Nanobody design review: the KH-like domain of GTPase Der

The nanobody covered an exposed strand edge and the adjoining helices and loops on the KH-like domain of GTPase Der from Mycoplasmoides gallisepticum. All structures and outcomes here were computed predictions, untested at the bench.

Target sequence: IKISTSLLNDVVQKAHMINQPPIFNGNRLSITYTTQAQGQIPTFVLFCNNPDYLHFSYARYLENKIREAFGLSYVPITLYFKSKN

Starting nanobody: AVQLQASGGGFVQPGGSLRLSCAASGFTSSIGIMGWFRQAPGKEREFVSYIMWRTGSTYYEDSVKGRFTISRDNSKNTVYLQMNSLRAEDTATYYCAATPRGYVSFYNEALYYWGQGTQVTVSS

Computed backbone of the complex, before any changes:
Amino acid sequence: IKISTSLLNDVVQKAHMINQPPIFNGNRLSITYTTQAQGQIPTFVLFCNNPDYLHFSYARYLENKIREAFGLSYVPITLYFKSKN
Amino acid sequence: AVQLQASGGGFVQPGGSLRLSCAASGFTSSIGIMGWFRQAPGKEREFVSYIMWRTGSTYYEDSVKGRFTISRDNSKNTVYLQMNSLRAEDTATYYCAATPRGYVSFYNEALYYWGQGTQVTVSS
Repeated sequence: IKISTSLLNDVVQKAHMINQPPIFNGNRLSITYTTQAQGQIPTFVLFCNNPDYLHFSYARYLENKIREAFGLSYVPITLYFKSKN
Repeated sequence: AVQLQASGGGFVQPGGSLRLSCAASGFTSSIGIMGWFRQAPGKEREFVSYIMWRTGSTYYEDSVKGRFTISRDNSKNTVYLQMNSLRAEDTATYYCAATPRGYVSFYNEALYYWGQGTQVTVSS
């Protein structure tokens, strides 16, 4: 399945605005842009300030929002959090 | 090359304890998630526990909650699994696994670097 980058960003950015990620060492994960990578398993690249700020609960929250929005409830997916370069 | 070296398995009586260790080497970037899977004879490999390397956020399979504790030592690139109150059904080969920084997936085992496994046998 291929999801438009525009729709993907709408979903992820709204989810990110509604629920702020936990603080780690005075910092929060900030996601700026999301796209879908090629592959057999849907893989979503989430560009962020620093993947080191990620908590498991927040990764699960975002995964669930993507699954809900695009009908992927029974589909394995991968999230890849990457520093923007 | 990336290598994961697991140790600490053994033979123990029910109710006993073991502590598994897994040391990572050869990473050119940081570790994302590190943790443990297990496989009993005739069964599929199953998830046991993860730790997110930098934040220390943990997650446990329901059957091991309260009995197993995962921890890590960042300075040694080592993860530990403290296994208490062991039962016969915990008998399995335990594999440590790690992902590169940024990757999150339970279901895509191809993303993981794997250790060679260490045998845990719980029997009277």

Numbering is sequential along each chain and follows no antibody scheme. In the starting model, the binder's CDR3 paired with the backbone of target Leu79 and Phe81, while CDR2 lay across target Asp52 to Phe56. Each step changed the binder and was compared with the reference, the best design up to that point.

1. Changing Val104 to Ile gave a predicted loss. This CDR3 valine had touched target Ala59 and Phe81 while its backbone hydrogen-bonded to Leu79. The variant could not be placed reliably, so a longer beta-branched side chain may have been the wrong shape for that space.

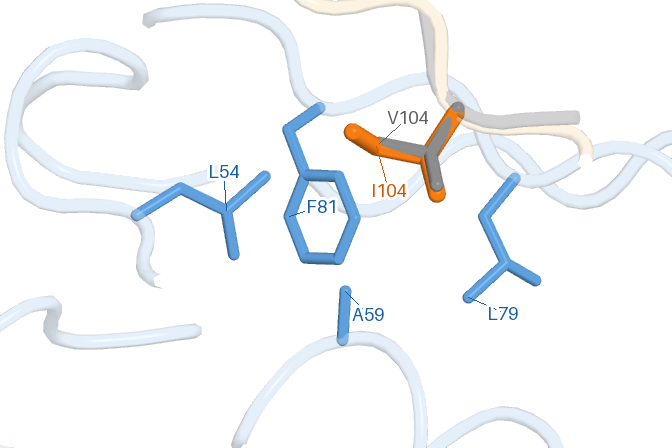
Val104 to Ile, with the old side chain gray, the new one orange, and target Leu54, Ala59, Leu79 and Phe81 blue. Dashes in these pictures mark polar contacts in a single prediction; the text counts only contacts that most of the models share.

2. Phe106 to Thr ranked worse. The CDR3 ring had rested against target Phe56 and Arg60, and the pose became uncertain without it. A small polar side chain probably could not replace that broad contact.

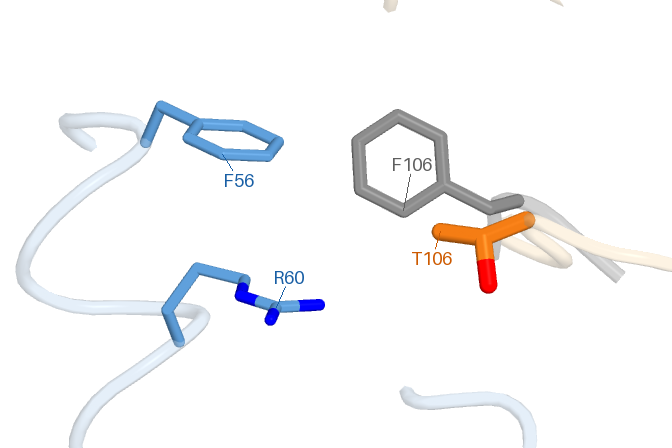
Phe106 to Thr, laid onto the earlier pose beside target Phe56 and Arg60.

3. Arg101 to Lys, also in CDR3, ranked worse. Arginine had hydrogen-bonded to target Asn50, lain against Pro51 and formed a salt bridge with Asp52. Lysine kept the charge but gave no dependable pose, suggesting that arginine's reach and multiple hydrogen-bond donors mattered.

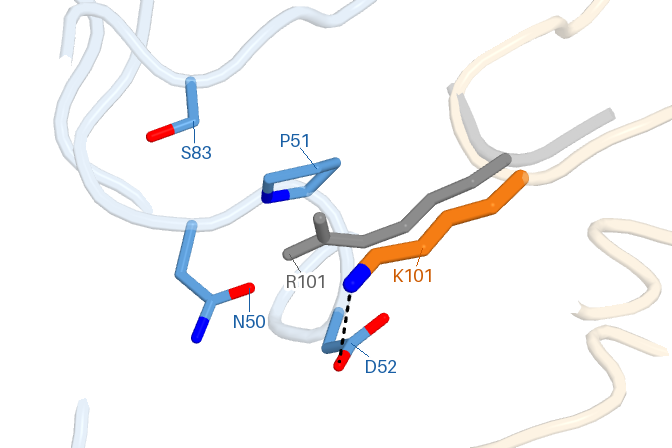
Arg101 to Lys near target Asn50, Pro51 and Asp52.

4. Met52 to Ser with Phe106 to Tyr brought a predicted loss. The CDR2 methionine had covered target Leu54, His55 and Phe56, and the phenylalanine had met Phe56 and Arg60. Lost nonpolar bulk or the added ring hydroxyl could each explain the unsettled pose.

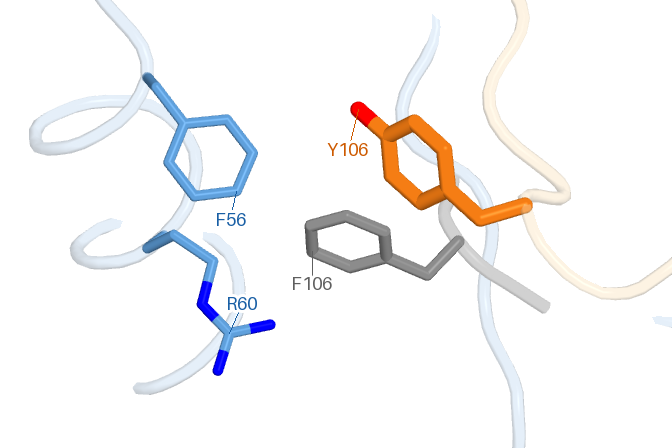
Phe106 to Tyr, overlaid on the earlier pose with target Phe56 and Arg60.

5. Tyr59 to Thr together with Gly102 to Ile ranked worse. The CDR2 tyrosine had contacted target Phe56, and the CDR3 glycine had shared a backbone hydrogen bond with target Phe81. No clear pose emerged, perhaps because a ring was removed or because a branched residue hindered strand pairing.

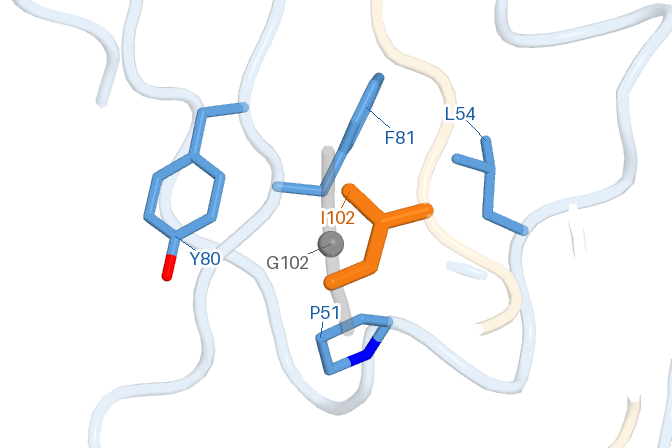
Gly102 to Ile among target Pro51, Leu54, Tyr80 and Phe81.

6. A predicted loss followed Met52 to Arg with Arg101 to Pro. The first put a charge where methionine had met target Leu54 to Phe56, and the second removed the side chain that bonded to target Asn50 and Asp52. Either could have left the binder's placement uncertain.

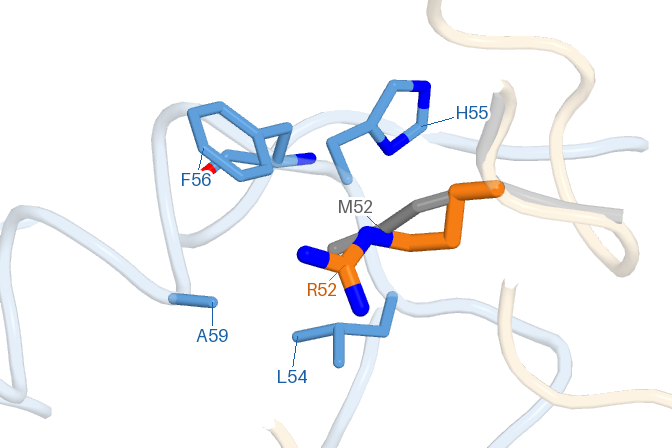
Met52 to Arg, superimposed on the earlier pose by target Leu54, His55 and Phe56.

7. Ser105 to Asp ranked worse. This CDR3 serine had hydrogen-bonded to the backbone of target Ile77 and touched Thr78. Aspartate adds a charge and lacks serine's hydroxyl donor, which may be why no reliable pose was found.

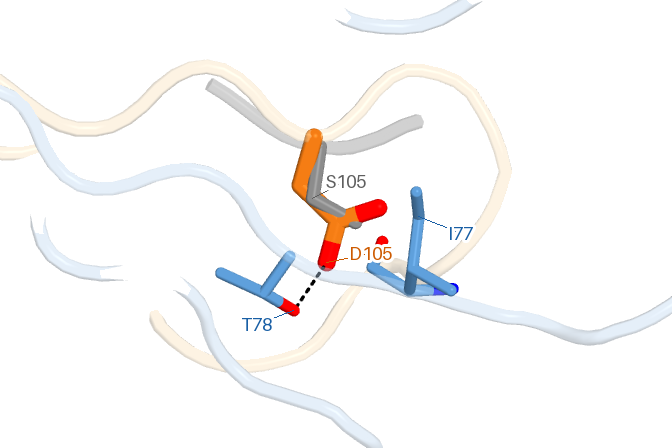
Ser105 to Asp beside target Ile77 and Thr78.

8. Tyr59 to Trp with Leu111 to Ile gave a predicted gain, and both changes entered the reference. The partners stayed the same: target Phe56 for binder position 59, and target Thr78 for position 111 in CDR3. The larger indole may have covered Phe56 better, or isoleucine may have fitted more closely, but neither change was tested alone.

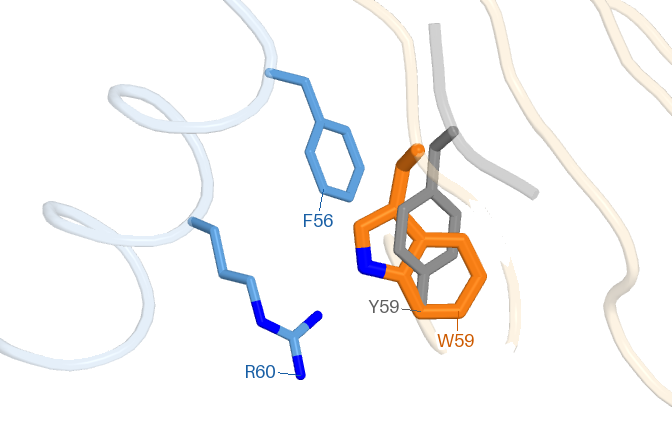
Tyr59 to Trp near target Phe56 and Arg60.

9. Arg101 to Val with Val104 to Ser ranked far worse. The pair removed the side-chain bonds to target Asn50 and Asp52 and put a hydroxyl where valine had touched target Phe81. The model could not place this variant with confidence, and both changes plausibly contributed.

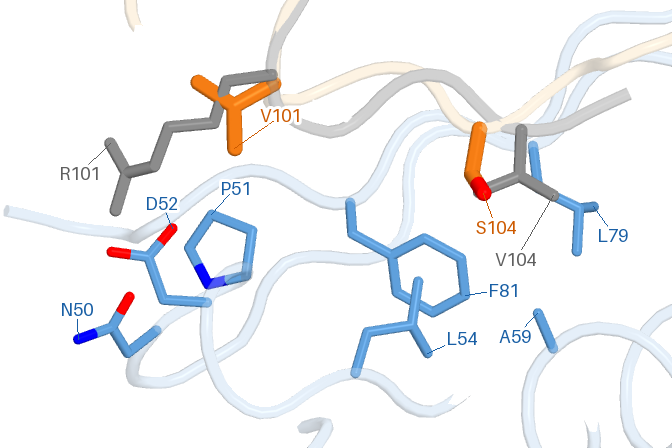
Arg101 to Val and Val104 to Ser, laid onto the earlier pose near target Asn50, Asp52, Leu79 and Phe81.

10. Tyr107 to Arg ranked about level and was not kept. The CDR3 tyrosine had lain against target Arg67 and Pro76. Arginine retained the Pro76 contact and hydrogen-bonded to the backbone of target Ser73, but brought a like charge close to Arg67. These effects may have cancelled.

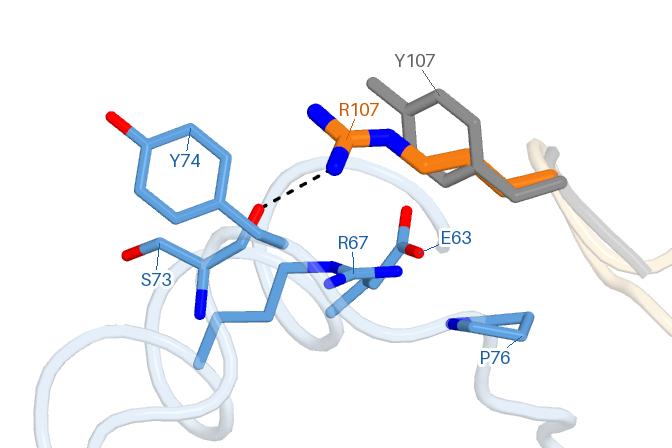
Tyr107 to Arg among target Arg67, Ser73 and Pro76.

11. Met52 to Arg with Trp59 to Tyr produced a large predicted loss. Both original side chains had touched target Phe56, and the variant had no trustworthy pose. Since tyrosine had been compatible with the starting pose, a charge in methionine's largely nonpolar site was the likelier cause, though this step did not isolate it.

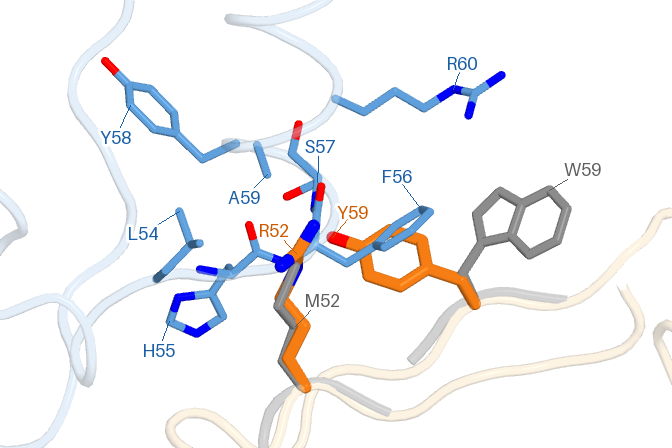
Met52 to Arg and Trp59 to Tyr, overlaid on the earlier pose with target Leu54, His55, Phe56 and Arg60.

12. Val104 to Phe ranked far better and became the reference. Valine's side chain had touched only target Phe81 in the previous reference, whereas the ring reached target Phe56, Ala59, Arg60, Glu63 and Leu79, with the backbone bond to Leu79 intact. Binder Phe106 gained a backbone hydrogen bond to target Glu63, while binder Ser105 and Tyr107 lost contact with target Thr78 and Pro76, respectively. Filling the space between helix and strand apparently outweighed those losses.

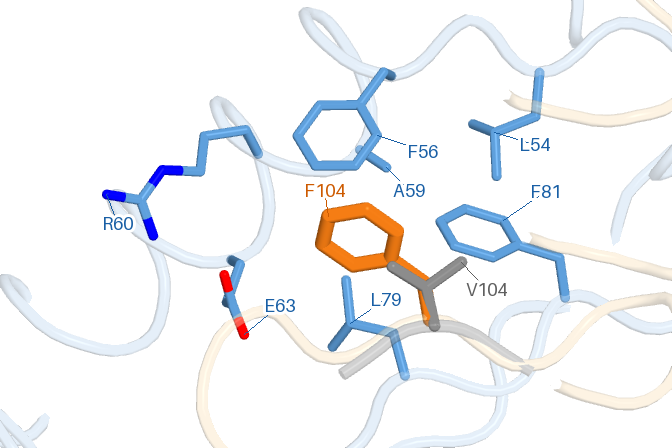
Val104 to Phe among target Phe56, Ala59, Arg60, Glu63, Leu79 and Phe81.

13. Phe104 to Leu with Phe106 to Gln gave a large predicted loss. Both rings had pressed against target Phe56 and Arg60, and without them the pose was doubtful. Flat aromatic faces seemed to suit this helix, although the two effects could not be separated.

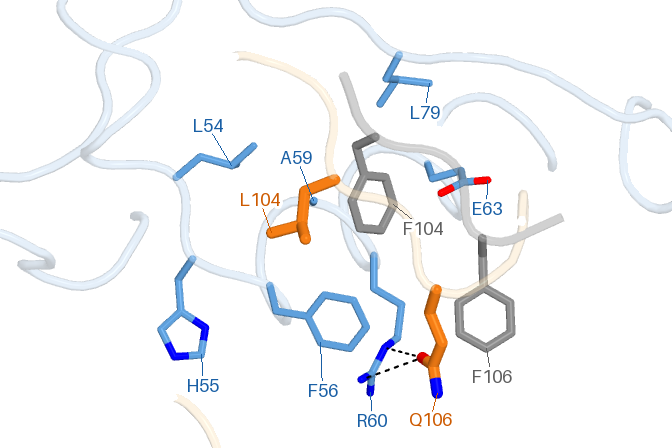
Phe104 to Leu and Phe106 to Gln near target Phe56, Arg60, Glu63 and Leu79.

14. Arg101 to Tyr combined with Phe106 to Thr ranked far worse. This removed both the salt bridge to target Asp52 and a ring facing target Phe56 and Arg60. No convincing pose remained, consistent with the losses seen when each position was changed alone in steps 2 and 3.

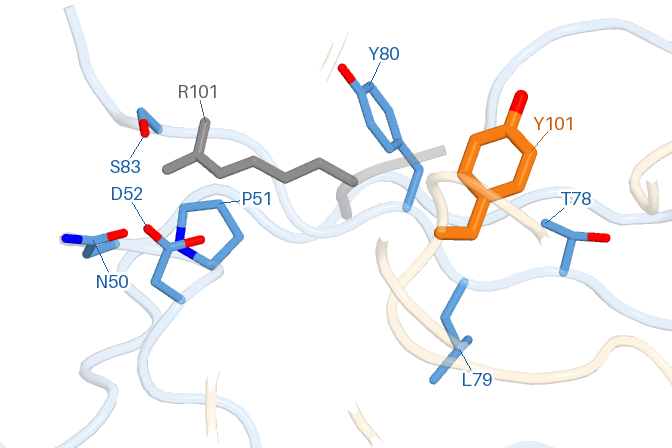
Arg101 to Tyr, superimposed on the earlier pose by target Asn50, Pro51 and Asp52.

15. Tyr107 to Arg, now made alongside Phe104, ranked worse. In this reference the tyrosine touched only target Arg67. Arginine again sat near that like charge, but without the Ser73 and Pro76 contacts of step 10, so the repulsion probably went uncompensated.

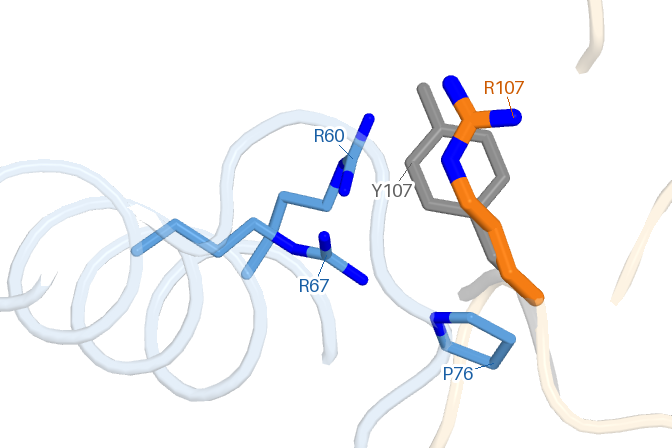
Tyr107 to Arg near target Arg60, Arg67 and Pro76.

16. Arg54 to Ser with Tyr107 to Arg was a predicted loss. In CDR2, serine kept arginine's contact with target Asp52 and added a hydrogen bond to its backbone. However, binder Arg107 again faced target Arg67, and binder Met52 lost contact with target His55. The new bond apparently did not offset these costs.

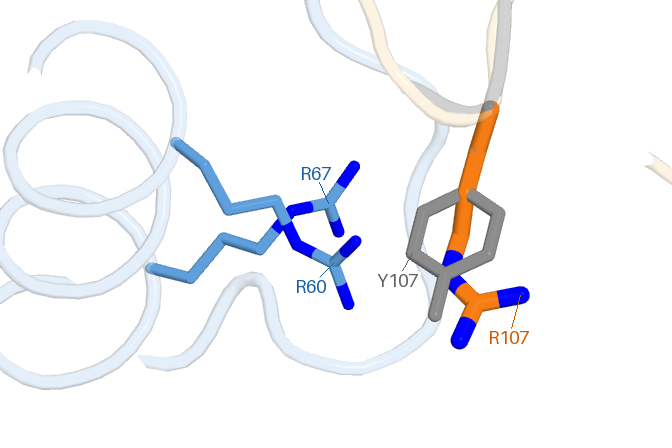
Tyr107 to Arg beside target Arg60 and Arg67.

17. Phe104 to Glu ranked far worse. The ring's contacts with helix and strand disappeared, glutamate found no lasting partner, and the binder took a different pose. Burying a carboxylate beside target Phe56, Ala59 and Leu79, close to acidic Glu63, was probably too costly.

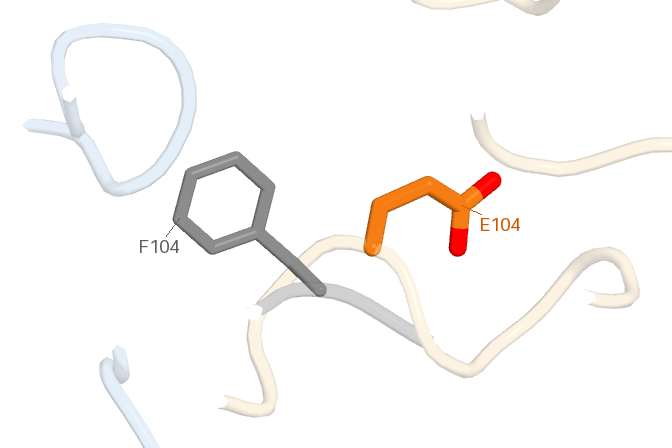
Phe104 to Glu, with the old binder laid onto the new pose and no target residue near enough to draw.

18. Arg101 to Tyr on its own brought a large predicted loss. Tyrosine touched target Pro51 and hydrogen-bonded to both the side chain and backbone of Asp52, but the salt bridge and the Asn50 bond were gone. In CDR2, Met52 lost target His55 and Phe56, and Thr55 traded target Tyr53 for Asp52. Neutral hydrogen bonds seemed a poor substitute for arginine's interactions.

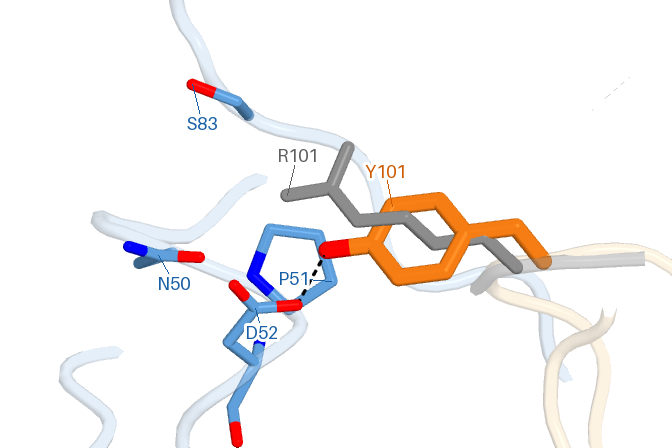
Arg101 to Tyr near target Asn50, Pro51, Asp52 and Ser83.

19. Arg54 to Ser with Tyr103 to Met ranked worse. Serine again bonded to the backbone of target Asp52, and methionine kept the CDR3 tyrosine's contact with target Tyr80. Binder Met52 lost target His55, as in step 16, but the contacts did not clearly explain the result or single out either change.

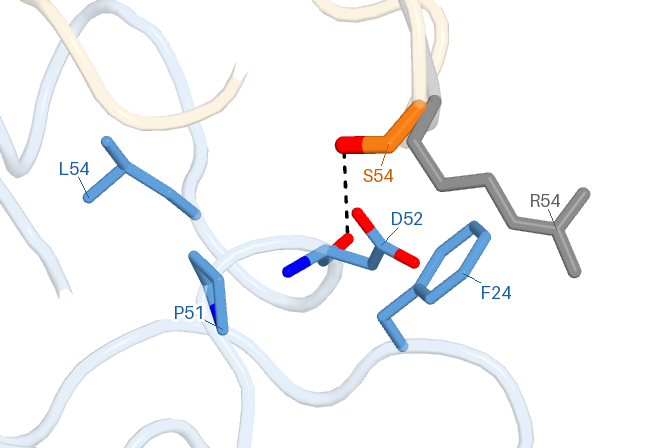
Arg54 to Ser near target Phe24, Pro51, Asp52 and Leu54.

The best design was the reference from step 12, carrying Tyr59 to Trp, Val104 to Phe and Leu111 to Ile. It ranked far better than the start, and its interface was predicted with moderate confidence.

Final nanobody: AVQLQASGGGFVQPGGSLRLSCAASGFTSSIGIMGWFRQAPGKEREFVSYIMWRTGSTWYEDSVKGRFTISRDNSKNTVYLQMNSLRAEDTATYYCAATPRGYFSFYNEAIYYWGQGTQVTVSS

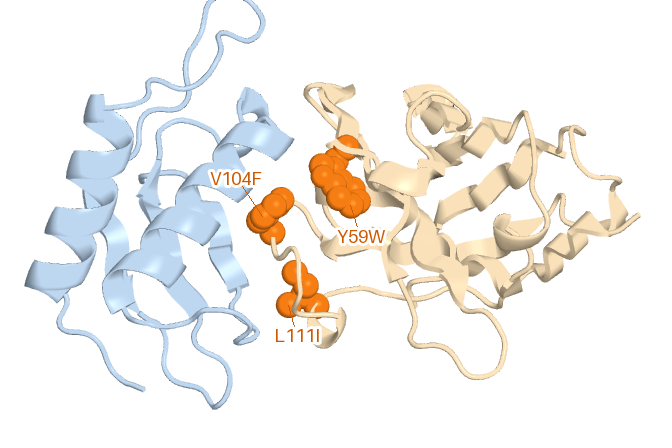
The final complex, with the target pale blue, the binder pale orange and the side chains that differ from the start as orange spheres.

The predictions favored a binder that paired with the target's strand edge through the backbones of Gly102 and residue 104, and surrounded target Phe56 with nonpolar side chains. Phenylalanine at binder position 104 gave the clearest gain, with Phe106, Met52, Tyr50 and Trp59 completing that cluster. Trp59 and Ile111 were supported only as a pair. At the polar margins, the predictions preferred arginine at 101, facing target Asn50 and Asp52, and serine over aspartate at 105, facing the backbone of target Ile77.

They disfavored isoleucine or glutamate at 104, threonine at 106, lysine or tyrosine at 101, and an uncompensated positive charge at 107 beside target Arg67. Replacing binder Met52, Arg54, Gly102 or Tyr103 also accompanied losses, but only in combined changes, so the case for preserving each of those was weaker.